Q: The target is pyruvate kinase from Clostridiaceae: MIFIKAVIDRFEDEFAVCEKQDRKIINILRKRIPQNAKEGTVLNFNDDGSITINFEETIKRKREIEEIMKDLFT

The starting antibody Fv, numbered sequentially along each chain, is: VH: QVQLKQSGPGLVQPSQSLSITCTVSGFSEPIYYDHWVRQSPGKGLEWLGVIRTSGIANYNTPFTSRLSINKDNSKSQVFFKMNSLQSNDTAIYYCARNEGFDLYALQYWGQGTLVTVSA VL: DILLTQSPVILSVSPGERVSFSCRASQSSDLEIHWYQQRTNGSPRLLIKYAKILADGIPSRFSGSGSGTDFTLSINSVESEDIADYYCQQDYGYPLTFGAGTKLELK

Predicted starting complex, target first:
Amino acid sequence: MIFIKAVIDRFEDEFAVCEKQDRKIINILRKRIPQNAKEGTVLNFNDDGSITINFEETIKRKREIEEIMKDLFT
Amino acid sequence: QVQLKQSGPGLVQPSQSLSITCTVSGFSEPIYYDHWVRQSPGKGLEWLGVIRTSGIANYNTPFTSRLSINKDNSKSQVFFKMNSLQSNDTAIYYCARNEGFDLYALQYWGQGTLVTVSA
Amino acid sequence: DILLTQSPVILSVSPGERVSFSCRASQSSDLEIHWYQQRTNGSPRLLIKYAKILADGIPSRFSGSGSGTDFTLSINSVESEDIADYYCQQDYGYPLTFGAGTKLELK
Repeated sequence: MIFIKAVIDRFEDEFAVCEKQDRKIINILRKRIPQNAKEGTVLNFNDDGSITINFEETIKRKREIEEIMKDLFT
Repeated sequence: QVQLKQSGPGLVQPSQSLSITCTVSGFSEPIYYDHWVRQSPGKGLEWLGVIRTSGIANYNTPFTSRLSINKDNSKSQVFFKMNSLQSNDTAIYYCARNEGFDLYALQYWGQGTLVTVSA
Repeated sequence: DILLTQSPVILSVSPGERVSFSCRASQSSDLEIHWYQQRTNGSPRLLIKYAKILADGIPSRFSGSGSGTDFTLSINSVESEDIADYYCQQDYGYPLTFGAGTKLELK
């Protein structure tokens, strides 16, 4: 299944500012994304126009960040 | 650079079919929608339909019975076919594609194909 | 269908003037309005997405505002290359619809 992945970097007014894997920035209307998505959430952009949370990648990214921070403070 | 290149006939006899091919180059996103829009003095800009990357097509209701949109992803081509043309179908026909995930904001446009249906 | 009413039909301005184009939607369309420019013998060119986001490659003298039913496209200092027709389009409802356009011309 082909989809686009992007991470929510921040919210600005009615838009979520997202970063794609190629580092390009896109602005997505907040109403188009799941209500429980927040900064750091990884999103899938699907062929039918829907935007869904990639829970596996979101959790994986959180764990990777936690390991980096742990190494820096130990 | 993204380019949409349209081909097809300019003059069509009444009751005949219209076929236009839109060939896309320079586009690199994995998800995109290809839209068809026509422009006439009487009705202005009129959205006709769309085809997804997946090949699923949706048509504006008045055209459902006589419009068919198909594609060949391996050749980067989109095919527009409309049957039973009459004089009020005289218009410039455009293909258009989105950028990013703004699937209904039409960033890239073909040059247009003027279709004249003789009275 | 959502009807988009553009006004005025024609805007006549001198270079350097600020100009604004109006688009009213027959139903609340949230921020799902896009704006296009079309020069004589040209294809439409996307200017503004979602009422206020500048499309790629569009000069900063163009801006958009509004939400719901009333939307505005503005050019803060008109240049001669801006002489064209301007259209709004909605994607809030099915099918997509366009306004009838506003013609920008020089005095």

A: All structures and binding outcomes here are computed, not measured.

Q: Heavy Asp102 grazes target Asn27 and Arg32, and light Tyr50 rests on target Phe15 and Leu29. What is the net effect of heavy D102I with light Y50E?

A: A large predicted loss, with no reliable pose. Neither mutation can be blamed alone.

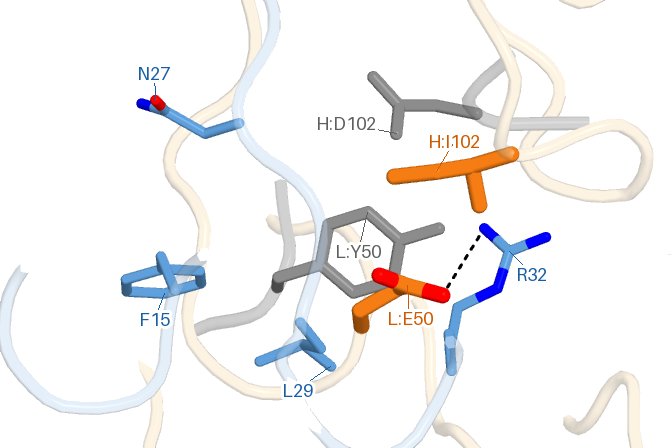
Heavy D102I and light Y50E (old side chains gray, new orange), with target Phe15, Asn27, Leu29 and Arg32 in blue. Throughout, dashed lines are the polar contacts of just the one model drawn; the text counts only contacts that most of the models share.

Q: Does heavy D102R alone bind more tightly or more loosely than the running best?

A: Far more loosely, in the prediction, again without a dependable pose. Arginine may be repelled by target Arg32, where aspartate offers a complementary charge.

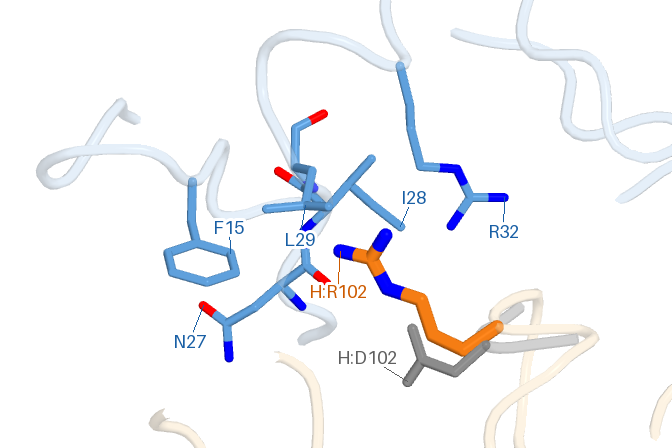
Heavy D102R overlaid on the earlier pose, with target Asn27 and Arg32.

Q: Heavy Tyr33 hydrogen-bonds to the backbone of target Asp47. Is the effect of Y33H positive, negative or null?

A: Negative for predicted affinity. Histidine keeps that bond, so its smaller ring may be the drawback.

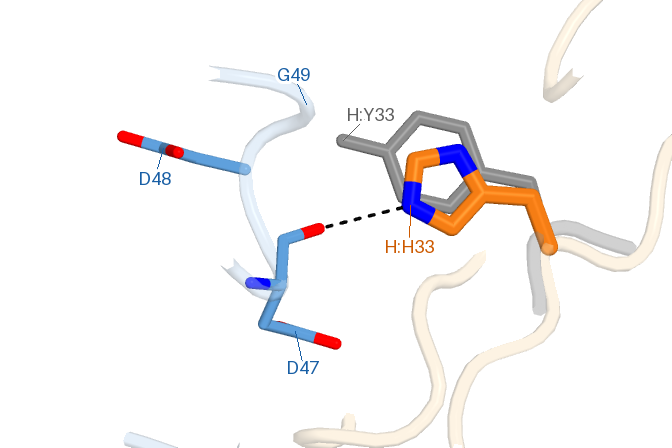
Heavy Y33H beside target Asp47, Asp48 and Gly49.

Q: Light Leu31 lies against target Glu14, Phe15 and Leu29. What does L31N do to binding overall?

A: No net effect is predicted, and leucine stays. Asparagine hydrogen-bonds to target Lys31 while other light-chain residues lose packing, perhaps an even trade.

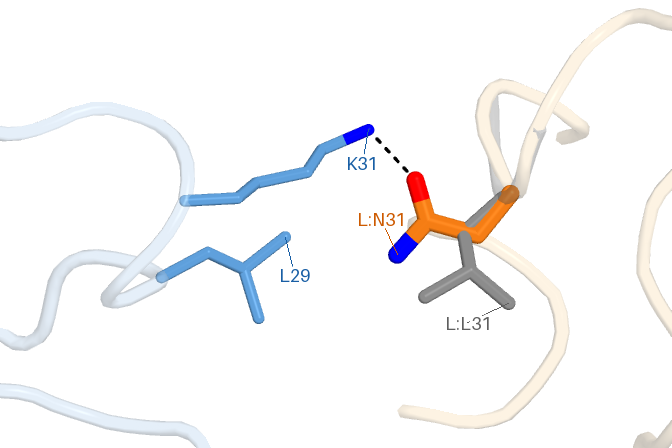
Light L31N with target Leu29 and Lys31, the old binder overlaid on the new pose.

Q: Heavy Ile31, in CDR-H1, contacts target Phe3, Ile4, Asn46 and Asp47. Does I31Q tighten or loosen binding?

A: It loosens predicted binding. Glutamine keeps target Phe3 and hydrogen-bonds to the Asn46 backbone, which apparently cannot replace the lost packing.

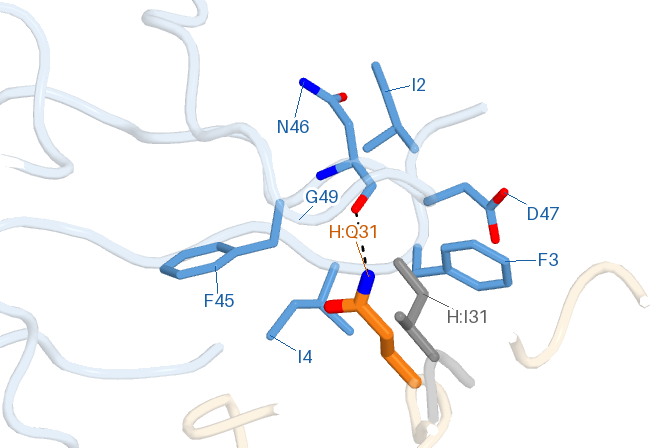
Heavy I31Q among target Phe3, Ile4, Asn46 and Asp47.

Q: Is heavy I31E positive, negative or null for affinity?

A: Strongly negative, as modelled, and no trustworthy pose emerges. A carboxylate probably suits neither the target's hydrophobic Phe3 and Ile4 nor its acidic Asp47.

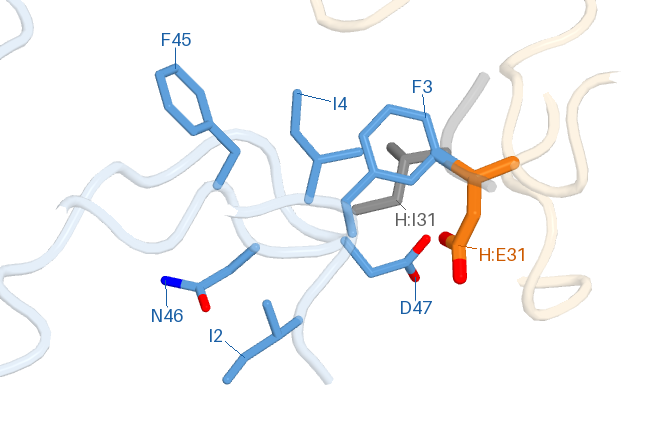
Heavy I31E with target Phe3, Ile4 and Asp47.

Q: Heavy Tyr33 bonds to target Asp47, while heavy Gly100, in CDR-H3, has no lasting contact. What is the net effect of Y33W with G100I?

A: A predicted gain, making this mutant the running best. Tryptophan keeps the backbone bond and covers target Asp48 and Gly49, while isoleucine reaches target Ile4, Phe45 and Asn46. Burying more surface probably helps, though the two contributions cannot be separated.

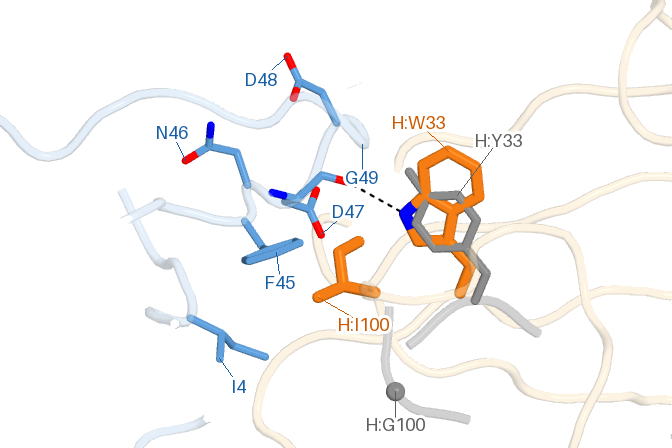
Heavy Y33W and G100I with target Ile4 and Phe45 through Gly49.

Q: In CDR-H2, heavy Arg52 leans on target Asp47 and Asp48, and heavy Ser54 hydrogen-bonds to that Asp47. Is R52D with S54R tighter or looser?

A: Looser, by prediction. The new arginine forms a salt bridge with target Asp47, but the new aspartate sits close to the same acid. Repulsion may contribute, as may lost CDR-H3 packing.

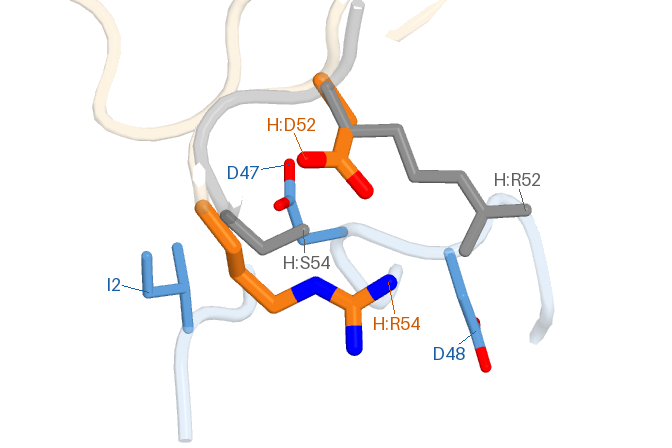
Heavy R52D and S54R near target Asp47 and Asp48.

Q: Heavy Phe101 now nestles among target Ile4, Lys20, Ile26 and Phe45. Light Lys52 pairs with target Glu14 and touches Phe15. Which way does heavy F101L with light K52Y move affinity?

A: Sharply downward, as computed. Leucine loses target Lys20, and tyrosine finds no stable partner. Either the missing aromatic ring or the missing salt bridge could be responsible.

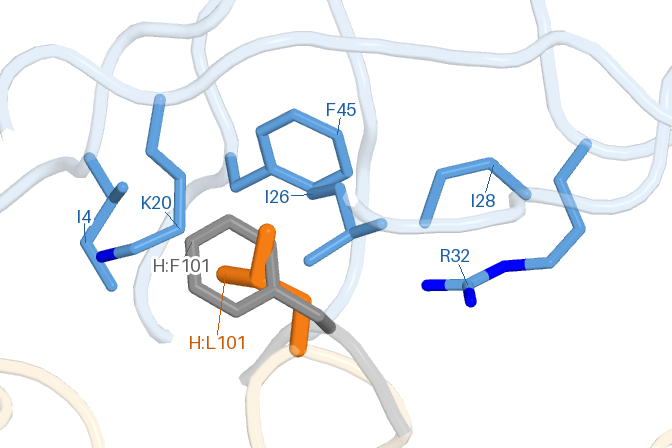
Heavy F101L among target Ile4, Lys20, Ile26 and Phe45.

Q: Heavy Leu103 touches target Gly49. What is the net result of L103H?

A: Little predicted change. Histidine lies against target Arg32 and hydrogen-bonds to it, but heavy Ile100 loses packing, possibly cancelling the benefit.

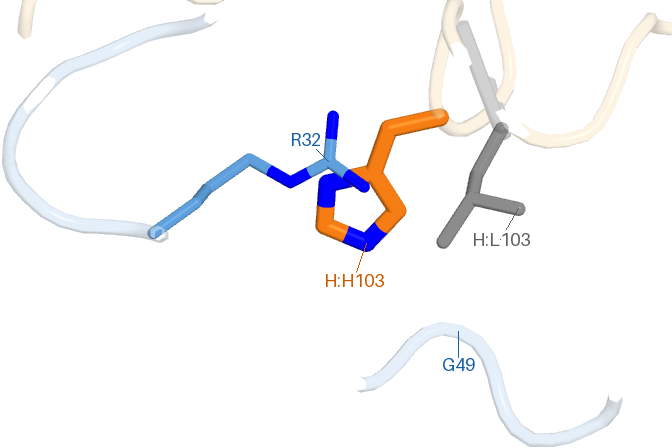
Heavy L103H beside target Arg32 and Gly49.

Q: Does heavy L103F bind more tightly or more loosely?

A: Neither; it is predicted to bind about as well, so leucine stays. Phenylalanine contacts target Arg32, Gly49 and Ile51, perhaps offset by heavy Phe101 losing its backbone hydrogen bond to that arginine.

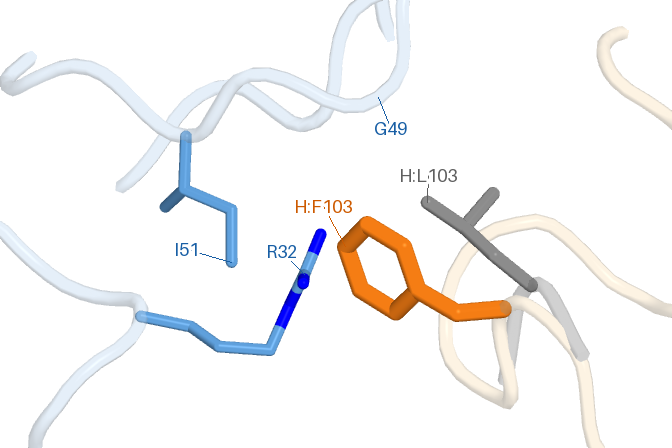
Heavy L103F with target Arg32, Gly49 and Ile51.

Q: Heavy Ile100 sits against target Ile4, Phe45 and Asn46. Is I100M positive, negative or null?

A: Positive for predicted affinity, and it joins the running best. Methionine touches target Ile4 and Asp47 and gains a backbone hydrogen bond to target Arg32. Its flexible, unbranched side chain may let the loop settle better.

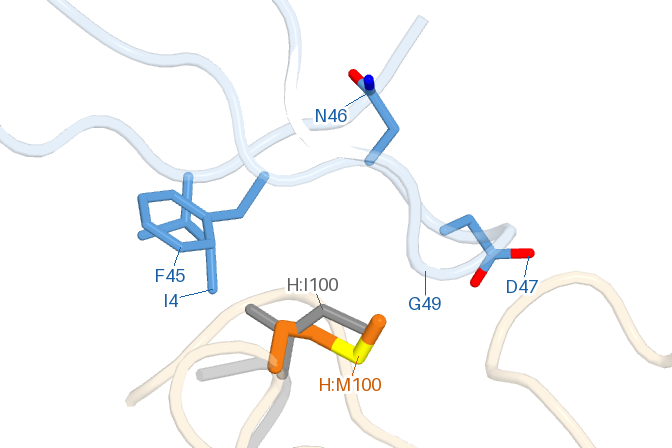
Heavy I100M with target Ile4, Phe45, Asn46 and Asp47.

Q: Heavy Arg52 still rests on target Asp47 and Asp48. What is the net effect of R52L?

A: A loss in modelled binding. Leucine keeps only Asp47, suggesting that this acidic stretch of the target prefers a long, positive side chain.

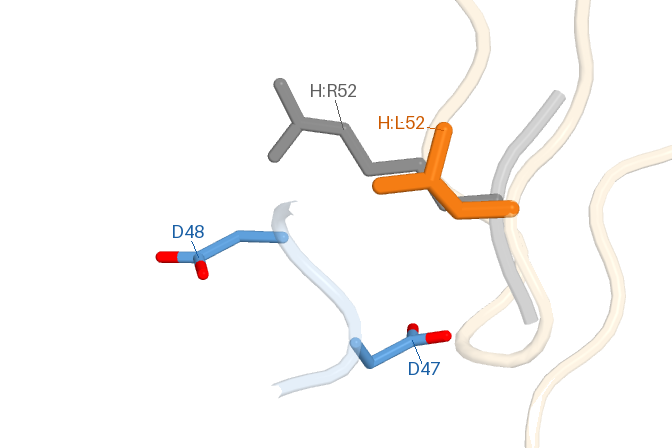
Heavy R52L beside target Asp47 and Asp48.

Q: Heavy Ile31 now contacts target Ile2, Phe3, Ile4 and Asn46, and light Ile53 contacts target Phe15 and Asn27. Is heavy I31L with light I53L tighter or looser?

A: Tighter, by prediction, and both are carried forward. Heavy Leu31 adds target Asp47, while light Leu53 keeps the same partners. Salt bridges return between heavy Glu29 and target Lys20, and between light Lys52 and target Glu14. Altered branching may improve the fit, but neither mutation is tested alone.

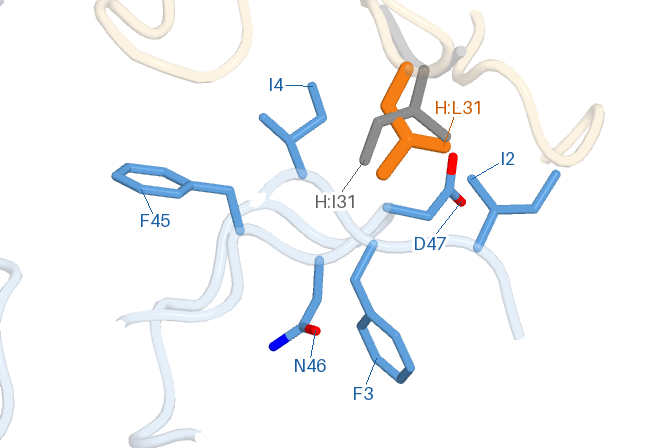
Heavy I31L among target Ile2, Phe3, Ile4, Asn46 and Asp47.

Q: With heavy Arg52 on target Asp47 and Asp48, and light Leu53 on target Phe15 and Asn27, how does heavy R52Y with light L53F affect affinity?

A: The computed effect is strongly negative. Tyrosine only brushes target Asp47, phenylalanine gains no partners, and both restored salt bridges disappear. Removing arginine plausibly hurts again, though the bulkier light-chain residue may too.

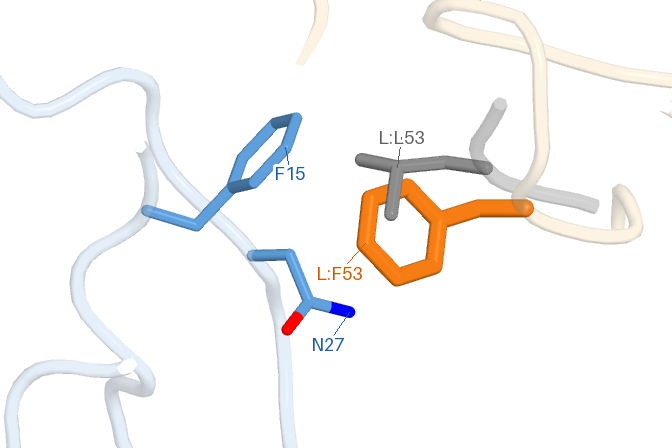
Light L53F beside target Phe15 and Asn27.

Q: Heavy Leu31 covers target Ile2 through Ile4, Asn46 and Asp47. Heavy Phe101 meets target Ile4, Lys20, Ile26, Ile28 and Phe45. What is the net effect of L31K with F101W?

A: A large predicted loss. Tryptophan keeps the same partners, whereas lysine only skims its patch. A charge on that partly hydrophobic surface is a plausible cause, but crowding by tryptophan cannot be excluded.

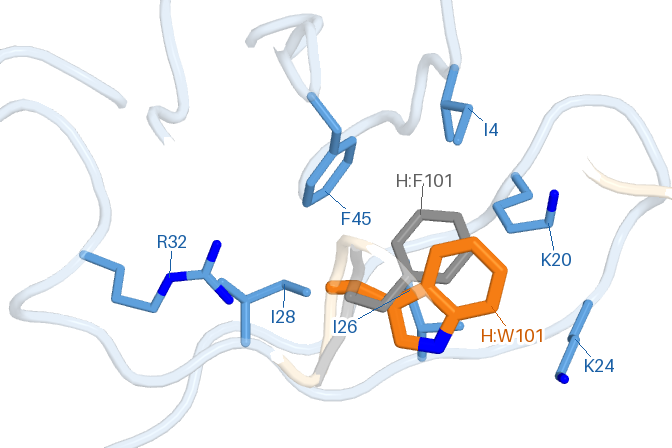
Heavy F101W among target Ile4, Lys20, Ile26, Ile28 and Phe45.

Q: Which design is best overall?

A: The one carrying heavy I31L, Y33W and G100M with light I53L. It is predicted to bind far better than the start, with a confidently modelled interface.

Its sequence is: VH: QVQLKQSGPGLVQPSQSLSITCTVSGFSEPLYWDHWVRQSPGKGLEWLGVIRTSGIANYNTPFTSRLSINKDNSKSQVFFKMNSLQSNDTAIYYCARNEMFDLYALQYWGQGTLVTVSA VL: DILLTQSPVILSVSPGERVSFSCRASQSSDLEIHWYQQRTNGSPRLLIKYAKLLADGIPSRFSGSGSGTDFTLSINSVESEDIADYYCQQDYGYPLTFGAGTKLELK

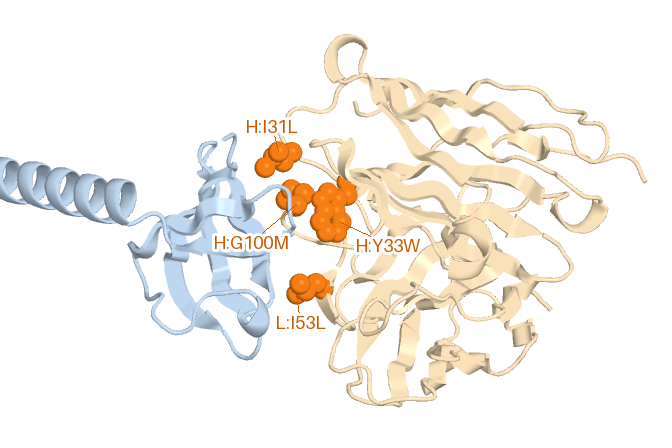
The final complex, with the target pale blue, the binder pale orange and side chains that differ from the start as orange spheres.

Q: What does this target want from a binder?

A: The predictions favor hydrophobic heavy-chain residues around target Ile4: leucine at 31, methionine at 100 and phenylalanine at 101. Around target Asp47 and Asp48, they favor the broad ring of heavy Trp33 and the positive charge of heavy Arg52, with heavy Thr53 and Ser54 supplying hydrogen bonds. Light Tyr50 and Leu53 cover target Phe15, light Lys52 pairs with target Glu14, and light Asp30 and Glu32 pair with target Lys31, though their individual worth is untested.

Heavy 103 and light 31 tolerate the mutations tried. The predictions argue against polar or charged residues at heavy 31, a smaller ring at heavy 33, giving up heavy Arg52, and reversing the charge of heavy Asp102.